# Fitting a helical minibinder to a Gordonia sortase

A site lined with loops poses a mixed chemical problem: exposed hydrocarbon lies beside charged side chains and backbone groups that give up water only at a cost. The target here, a sortase family protein from Gordonia, presents such a surface, with loops surrounding several strands.

Target sequence, possibly one domain of the protein: MATEAAAPVELTARGGRAHVDPVATDAGGALIPPTSVARLGWWVDSALPGSGRGTVVITGHIDDSTQGTGFAARFAGMRPGERVTVTTAGGGPVDYRITRVDETDKASGEGSGGLPVAELNRQDGVETLALVTCGGPFIGPPLGYRDNIIAWATRA

Starting 63-residue minibinder: MRRRRLSDEELLAVFREAYEEYVRELEARGASPEEARRIADYYSEAIFGSPIERKVLERVRRR

The two are predicted to dock like this:
Amino acid sequence: MATEAAAPVELTARGGRAHVDPVATDAGGALIPPTSVARLGWWVDSALPGSGRGTVVITGHIDDSTQGTGFAARFAGMRPGERVTVTTAGGGPVDYRITRVDETDKASGEGSGGLPVAELNRQDGVETLALVTCGGPFIGPPLGYRDNIIAWATRA
Amino acid sequence: MRRRRLSDEELLAVFREAYEEYVRELEARGASPEEARRIADYYSEAIFGSPIERKVLERVRRR
């Protein structure tokens, strides 16, 4: 009996490891990554790693002025075929391979902030990992980084 | 046909306008000026779904 589908607790990629905390949208629907740039956040309404379906959404800050570079800074440089491993509360690794990396400015596109929210909310279909952060040129507050970045992956 | 993409300067201006509008709304609801900006700064870090983002999208659609 498999125990792979469970909340993520750690992500390994590009020679590094990060703790993954659960994060929820607030009453107004906003999703904010954990304050620590060394940590990632799993959107609790998204799919479970290992479930075999839906989009698993993990977010993080690319950097912070006092903390420095965040783990999520890795996402922009990922290439198709790279392996990402999610360790779950059930103890198993769930392996993914990057399929593409998308970058879209925060004001363009059909979705919220240029993000494909319908795909990020998807609960059915092929299990997909979405690693989400900001990126592109730094424009300054309150915009910060111009773009949002999603590194997409499927089960390995 | 998509509308022309905003320049970086235009994007920043839209975000600043949206930010300041949200601050004014918070002040109108009783927040001190300092508290209103702290809340708005917090939401400026959202990946999606923030009240500032909604105002940005409204402004972009009007252009």

Every structure and binding outcome described here is computed, not measured. Each mutant is made from the running best, initially the starting design, and compared with it. Replacements always refer to the binder.

## 1. Ala46Phe + Ile47Phe

In the loop after helix 2, binder Ala46 touches target Ile32, while Ile47 rests against target Pro33 and Thr59 and pairs its backbone with Leu31. The mutant is expected to be a much weaker binder. It cannot be placed reliably, perhaps because adjacent rings overcrowd the site.

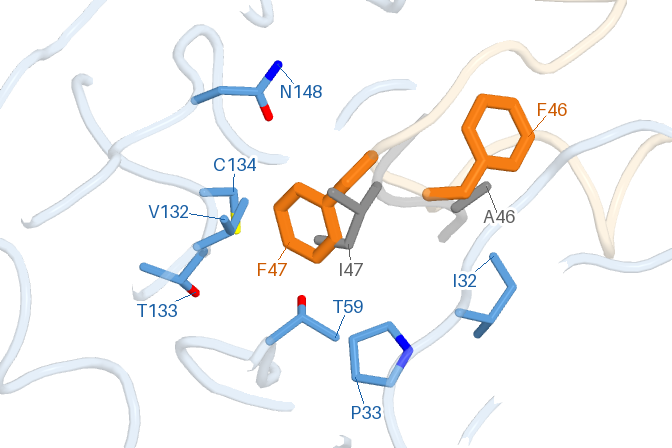
Ala46Phe + Ile47Phe, with old side chains gray, new ones orange, and target residues including Ile32, Pro33 and Thr59 blue. Here and below, any dashes link polar atoms that lie close in one sampled model; the description keeps to bonds found in a majority of the models.

## 2. Arg16Gln + Val60Pro

Binder Arg16, in helix 1, lies against target Pro142, and Val60, in helix 3, grazes target Ala107. The pair is predicted to be strongly deleterious. No dependable complex emerges. Proline may disrupt the helix, although its effect is not isolated.

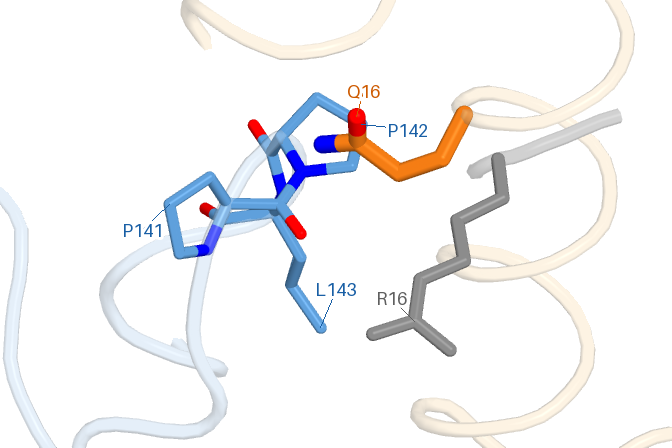
Arg16Gln overlaid on the earlier pose, beside target Pro141, Pro142 and Leu143.

## 3. Tyr42Met + Tyr43Lys

Both helix 2 tyrosines touch target Ile32, and Tyr43 also meets target Ala30 and hydrogen-bonds to Asp26. The change is predicted to be roughly neutral and is not kept. Lys43 forms a salt bridge with target Asp26, which may offset the reduced packing around Ile32.

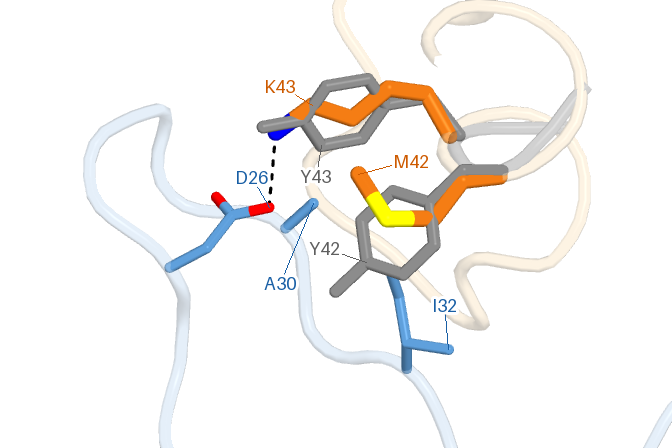
Tyr42Met + Tyr43Lys with target Asp26, Ala30 and Ile32.

## 4. Arg2Lys + Tyr19Ile

Binder Arg2, in the N-terminal loop, has no lasting target partner, whereas Tyr19 in helix 1 touches target Pro142. This mutant is a far poorer predicted binder. Its placement is uncertain. Aromatic rings stack well on proline, so losing the tyrosine is a plausible cause.

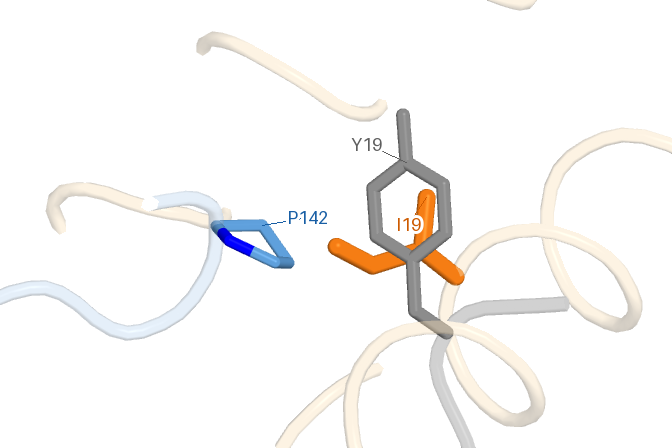
Tyr19Ile beside target Pro142.

## 5. Leu11Phe + Phe15Val

In helix 1, binder Leu11 contacts target Ala107, Leu143 and Arg146, and Phe15 contacts target Lys106 and Leu143. The mutant is expected to be a stronger binder and becomes the running best.

Phe11 now meets target Lys106, Ala107 and Leu143, while Val15 meets target Pro142 and Leu143. Moving the ring back one helical turn may fit this hydrocarbon surface better, though neither replacement can be credited alone.

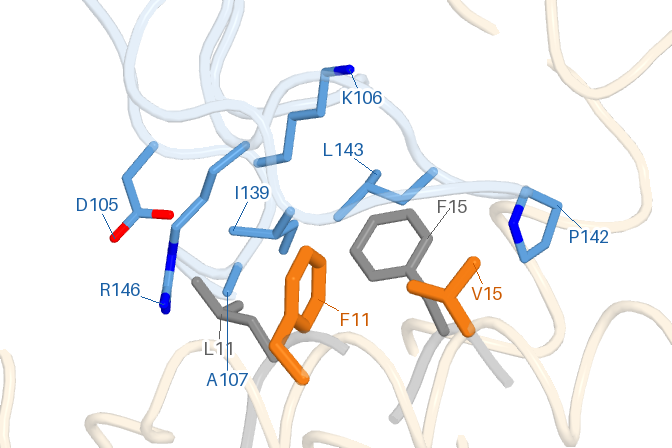
Leu11Phe + Phe15Val among target Lys106, Ala107, Pro142 and Leu143.

## 6. Val15Ile + Leu57Ile

Binder Val15 sits against target Pro142 and Leu143, and Leu57, in helix 3, against target Gly109 and Gly111. These replacements are predicted to be deleterious. Ile15 holds no steady contact, Ile57 retains only target Gly111, and binder Phe11 loses target Leu143. Shape appears to matter even among similar hydrophobic residues.

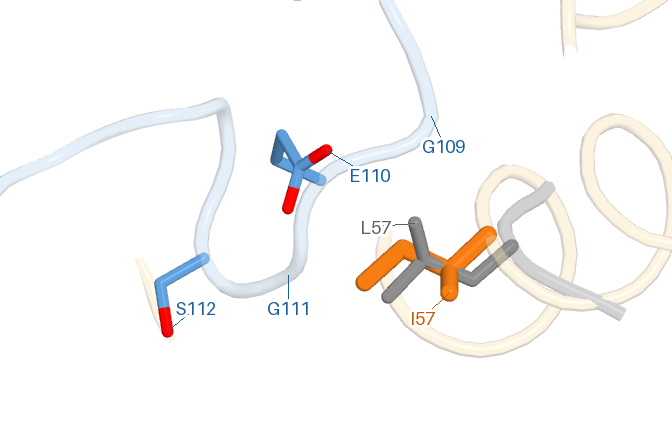
Leu57Ile beside target Gly109 through Ser112.

## 7. Phe11Val + Arg16Met

Binder Phe11 covers target Lys106, Ala107 and Leu143, while Arg16 touches target Pro142 and hydrogen-bonds to the Pro141 backbone. The result is a much poorer predicted binder. Val11 reaches only target Ala107, and Met16 keeps the packing without the hydrogen bond. These losses probably outweigh contacts gained elsewhere.

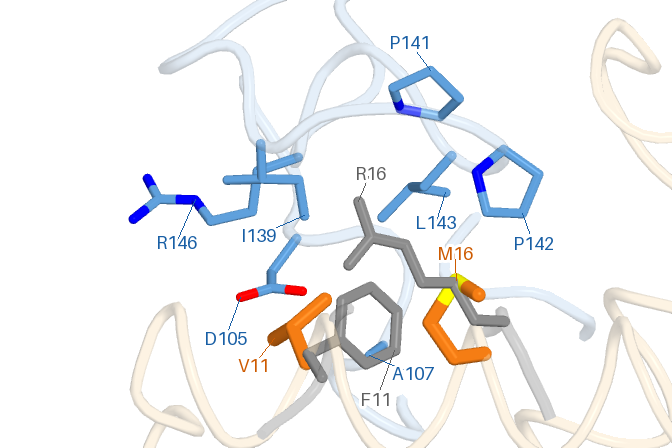
Phe11Val + Arg16Met with target Ala107, Pro141, Pro142 and Leu143.

## 8. Ile47Ala + Leu57Phe

The binder's Ile47 side chain contacts target Pro33 and Thr59, and Leu57 contacts target Gly109 and Gly111. A much weaker binder is expected. The complex is too uncertain to interpret, but alanine may leave a gap and phenylalanine may crowd the glycine-rich loop.

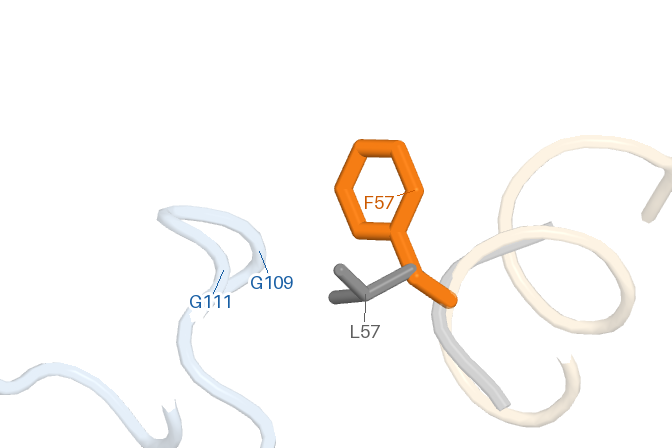
Leu57Phe overlaid on the earlier pose, near target Gly109 and Gly111.

## 9. Tyr19Leu + Tyr43Lys

Binder Tyr19 touches target Pro142, and Tyr43 engages target Asp26, Ala30 and Ile32. The combination is predicted to be deleterious. Leu19 still reaches the proline, and Lys43 again pairs with the aspartate. Since Lys43 is tolerated in mutant 3, suspicion falls on the missing ring at position 19, although the backgrounds differ.

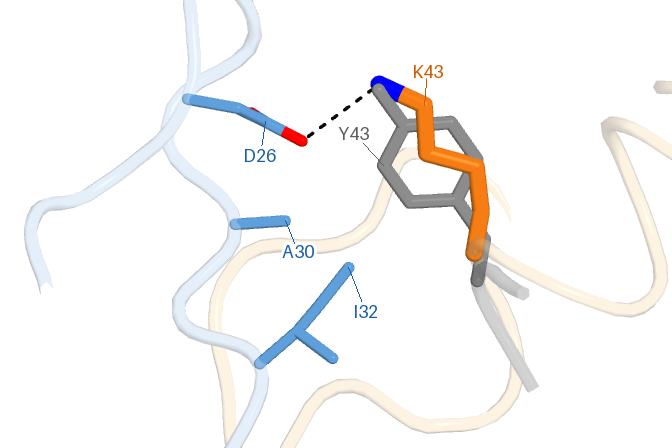
Tyr43Lys with target Asp26, Ala30 and Ile32.

## 10. Phe11Ala + Glu53Thr

Binder Phe11 rests on target Lys106, Ala107 and Leu143, and Glu53, in helix 3, hydrogen-bonds to the target backbone at Ser112 and Gly113. This mutant is expected to be a far weaker binder. No reliable arrangement is found, possibly because both helices lose support at once.

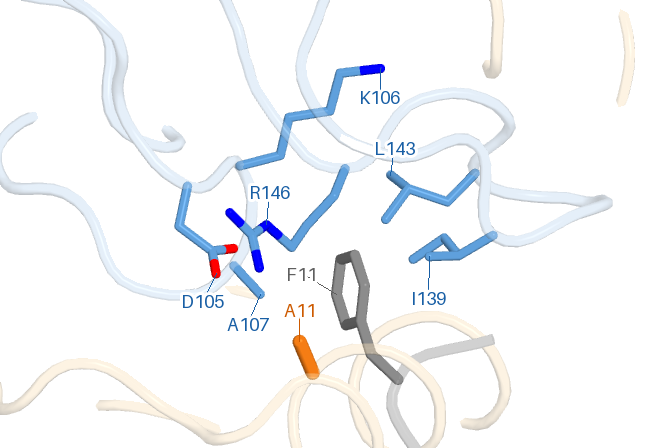
Phe11Ala among target Lys106, Ala107, Ile139 and Leu143.

## 11. Leu6Gln + Arg54Glu

Binder Leu6, in the N-terminal loop, makes no persistent contact, and Arg54, in helix 3, brushes target Gly28. Together the replacements give a poorer predicted binder. The Gln6 backbone gains a hydrogen bond to target Arg146, but Glu54 has no partner and binder Glu53 loses its bond to target Ser112. These mixed changes do not clearly explain the outcome.

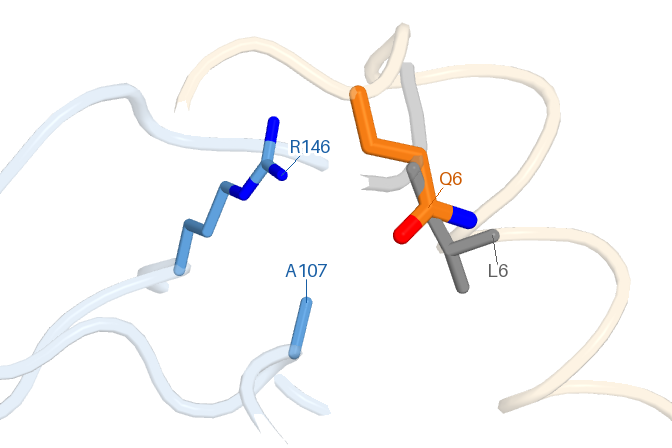
Leu6Gln near target Ala107 and Arg146, with the earlier binder overlaid on the new pose.

## 12. Glu45Gln + Glu53Met

Binder Glu45, in helix 2, hydrogen-bonds to target His61, and Glu53 to the backbone of target Ser112 and Gly113. The pair is predicted to be beneficial and is carried forward.

Those hydrogen bonds disappear: Gln45 simply touches the histidine, and Met53 skims target Lys106, Gly113 and Leu143. Elsewhere, the binder's Ser7 backbone bonds to target Arg146, Phe11 reaches target Ile139, and Ser44 meets target Pro142. Removing the charges may lower the cost of shedding water or let the binder settle differently.

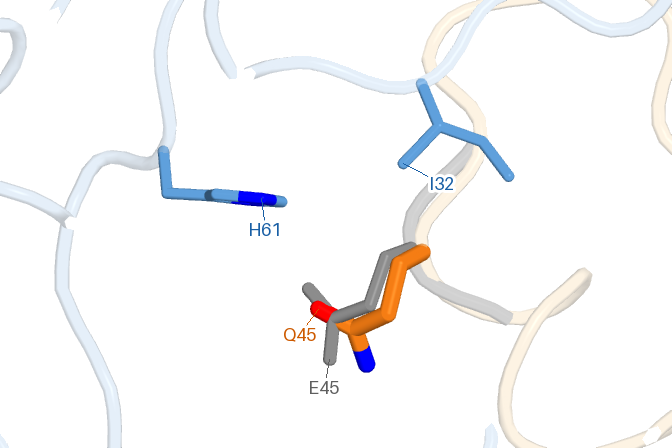
Glu45Gln beside target Ile32 and His61.

## 13. Val14Ile + Leu57Glu

Binder Val14, in helix 1, has no regular target contact, while Leu57 now lies against target Ser112 and Gly113. The mutant is a better predicted binder and takes over as the running best.

Glu57 touches target Gly111 and hydrogen-bonds to the backbone of Ser112 and Gly113, and binder Gln45 gains a hydrogen bond to target His61. A carboxylate suits exposed backbone NH groups, making Glu57 the likelier contributor. Ile14 stays off the target but could act indirectly.

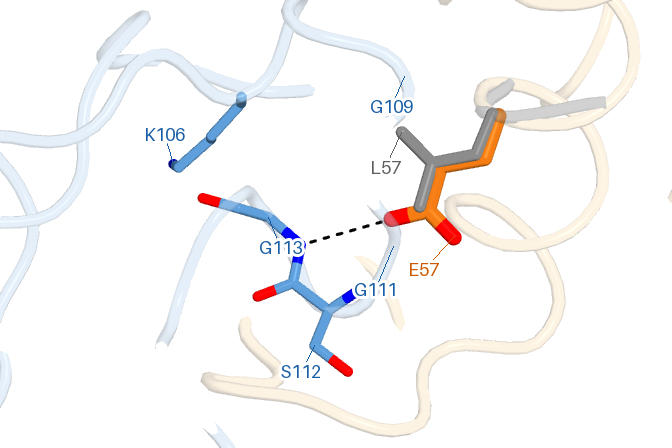
Leu57Glu with target Gly111, Ser112 and Gly113.

## 14. Phe11Val + Val15Phe

Binder Phe11 now spans target Lys106, Ala107, Ile139, Leu143 and Arg146, and Val15 touches target Pro142 and Leu143. The exchange is predicted to be strongly deleterious. Val11 keeps only target Ala107 and Ile139, Phe15 takes up target Lys106 and Leu143, and hydrogen bonds from binder Ser7 and Arg16 vanish. A ring at 15 apparently cannot compensate for a small residue at 11.

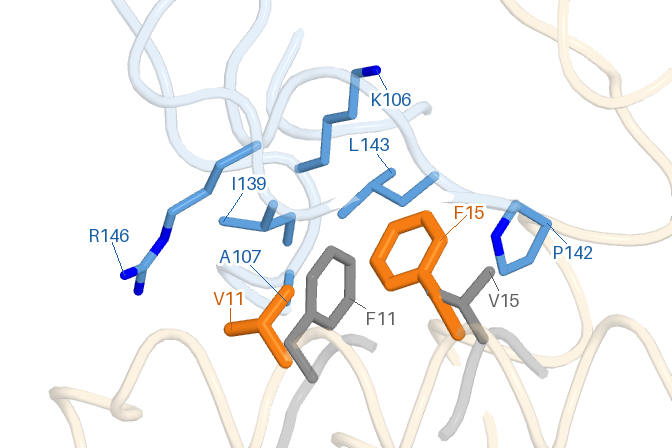
Phe11Val + Val15Phe among target Lys106, Ala107, Ile139 and Leu143.

## 15. Ile47Ser + Val60Tyr

Binder Ile47 nestles against target Pro33 and Thr59, and Val60 against target Gly109. The mutant is expected to be a much weaker binder. Ser47 preserves the backbone pairing and hydrogen-bonds to target Thr59 but loses Pro33, while Tyr60 spreads over target Ala107 through Gly109. The polar bond probably fails to repay lost hydrophobic burial, though tyrosine may also carry a cost.

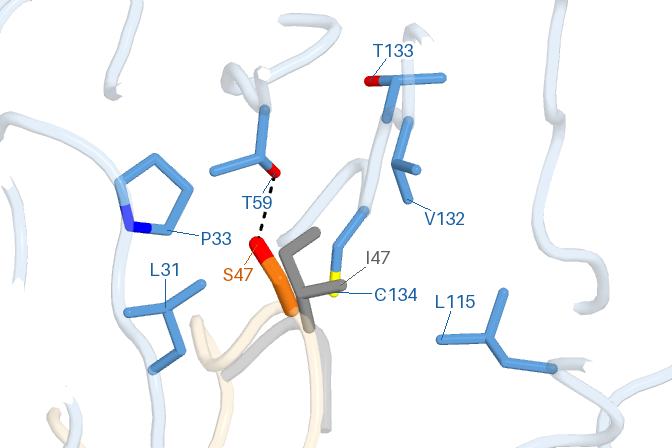
Ile47Ser with target Leu31, Pro33 and Thr59.

## 16. Asp8Ala + Phe11Lys

In helix 1, binder Asp8 touches target Ile139 and forms a salt bridge with Arg146, both also contacted by binder Phe11. A far poorer predicted binder results. The binder shifts, Ala8 disengages, and Lys11 pairs with target Asp105 while touching Ala107. The new salt bridge seems a poor trade for the ring's packing and the lost bonds to target Arg146.

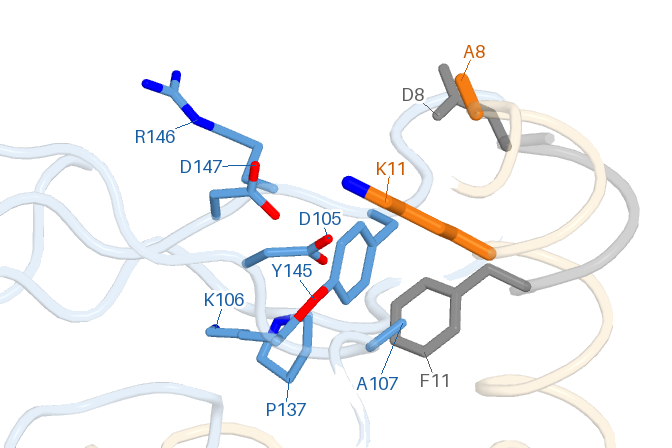
Asp8Ala + Phe11Lys near target Asp105, Ala107 and Arg146.

## 17. Arg5Met + Leu12Glu

Binder Arg5, in the N-terminal loop, pairs with target Asp105 close to the like-charged Arg146, and Leu12, in helix 1, touches target Ile139. The replacements are predicted to be deleterious. Met5 makes no steady contact, binder Arg4 takes over the salt bridge, and Gln45 loses its bond to target His61. Glu12 remains against target Ile139, where a charge probably fits less well than hydrocarbon.

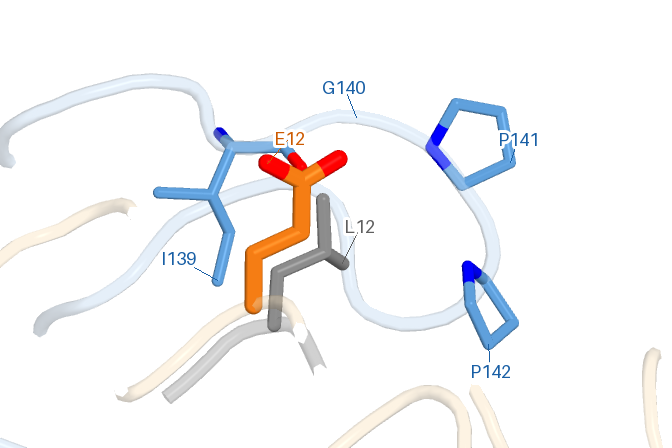
Leu12Glu beside target Ile139 through Pro142.

## The final design and the site's preferences

Mutant 13 is the best overall, carrying Leu11Phe + Val14Ile + Phe15Val + Glu45Gln + Glu53Met + Leu57Glu. It is a far better predicted binder than the starting design, and its interface is modelled with confidence.

Final sequence: MRRRRLSDEEFLAIVREAYEEYVRELEARGASPEEARRIADYYSQAIFGSPIMRKVEERVRRR

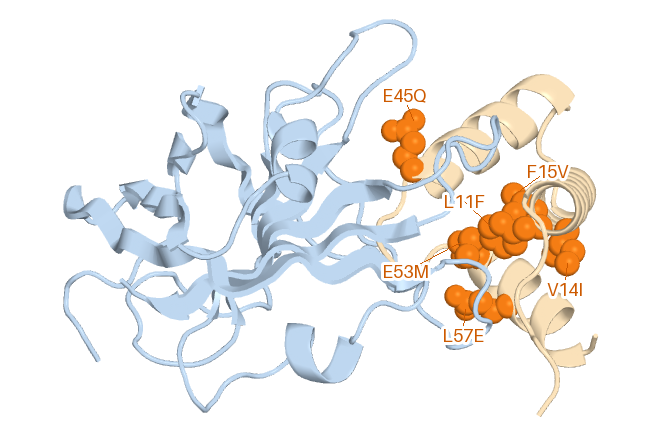
The final complex, with the target pale blue, the binder pale orange, and side chains that differ from the start as orange spheres.

Along binder helix 1, the predictions favor a hydrophobic face against target Ala107, Ile139, Pro142 and Leu143: phenylalanine at 11 with compact valine at 15, leucine at 12 and tyrosine at 19. Polar contacts border it, with binder Asp8 and the preceding backbone holding target Arg146, and binder Arg16 bonding to the target's Pro141 backbone.

In the binder's central loop, they favor keeping small Ala46 and hydrophobic Ile47. The latter shares backbone pairing to target Leu31 with binder Phe48, which is never varied. Binder position 43 appears to accept tyrosine or lysine opposite target Asp26. Neutral Gln45 and Met53 are favored together, as is a carboxylate at 57 facing the target's Ser112 and Gly113 backbone.

The predictions disfavor small or charged residues at 11, a charge at 12, aliphatic residues at 19, and small, polar or aromatic residues at 47. Because every replacement is tested with a partner, these single-position preferences remain inferences.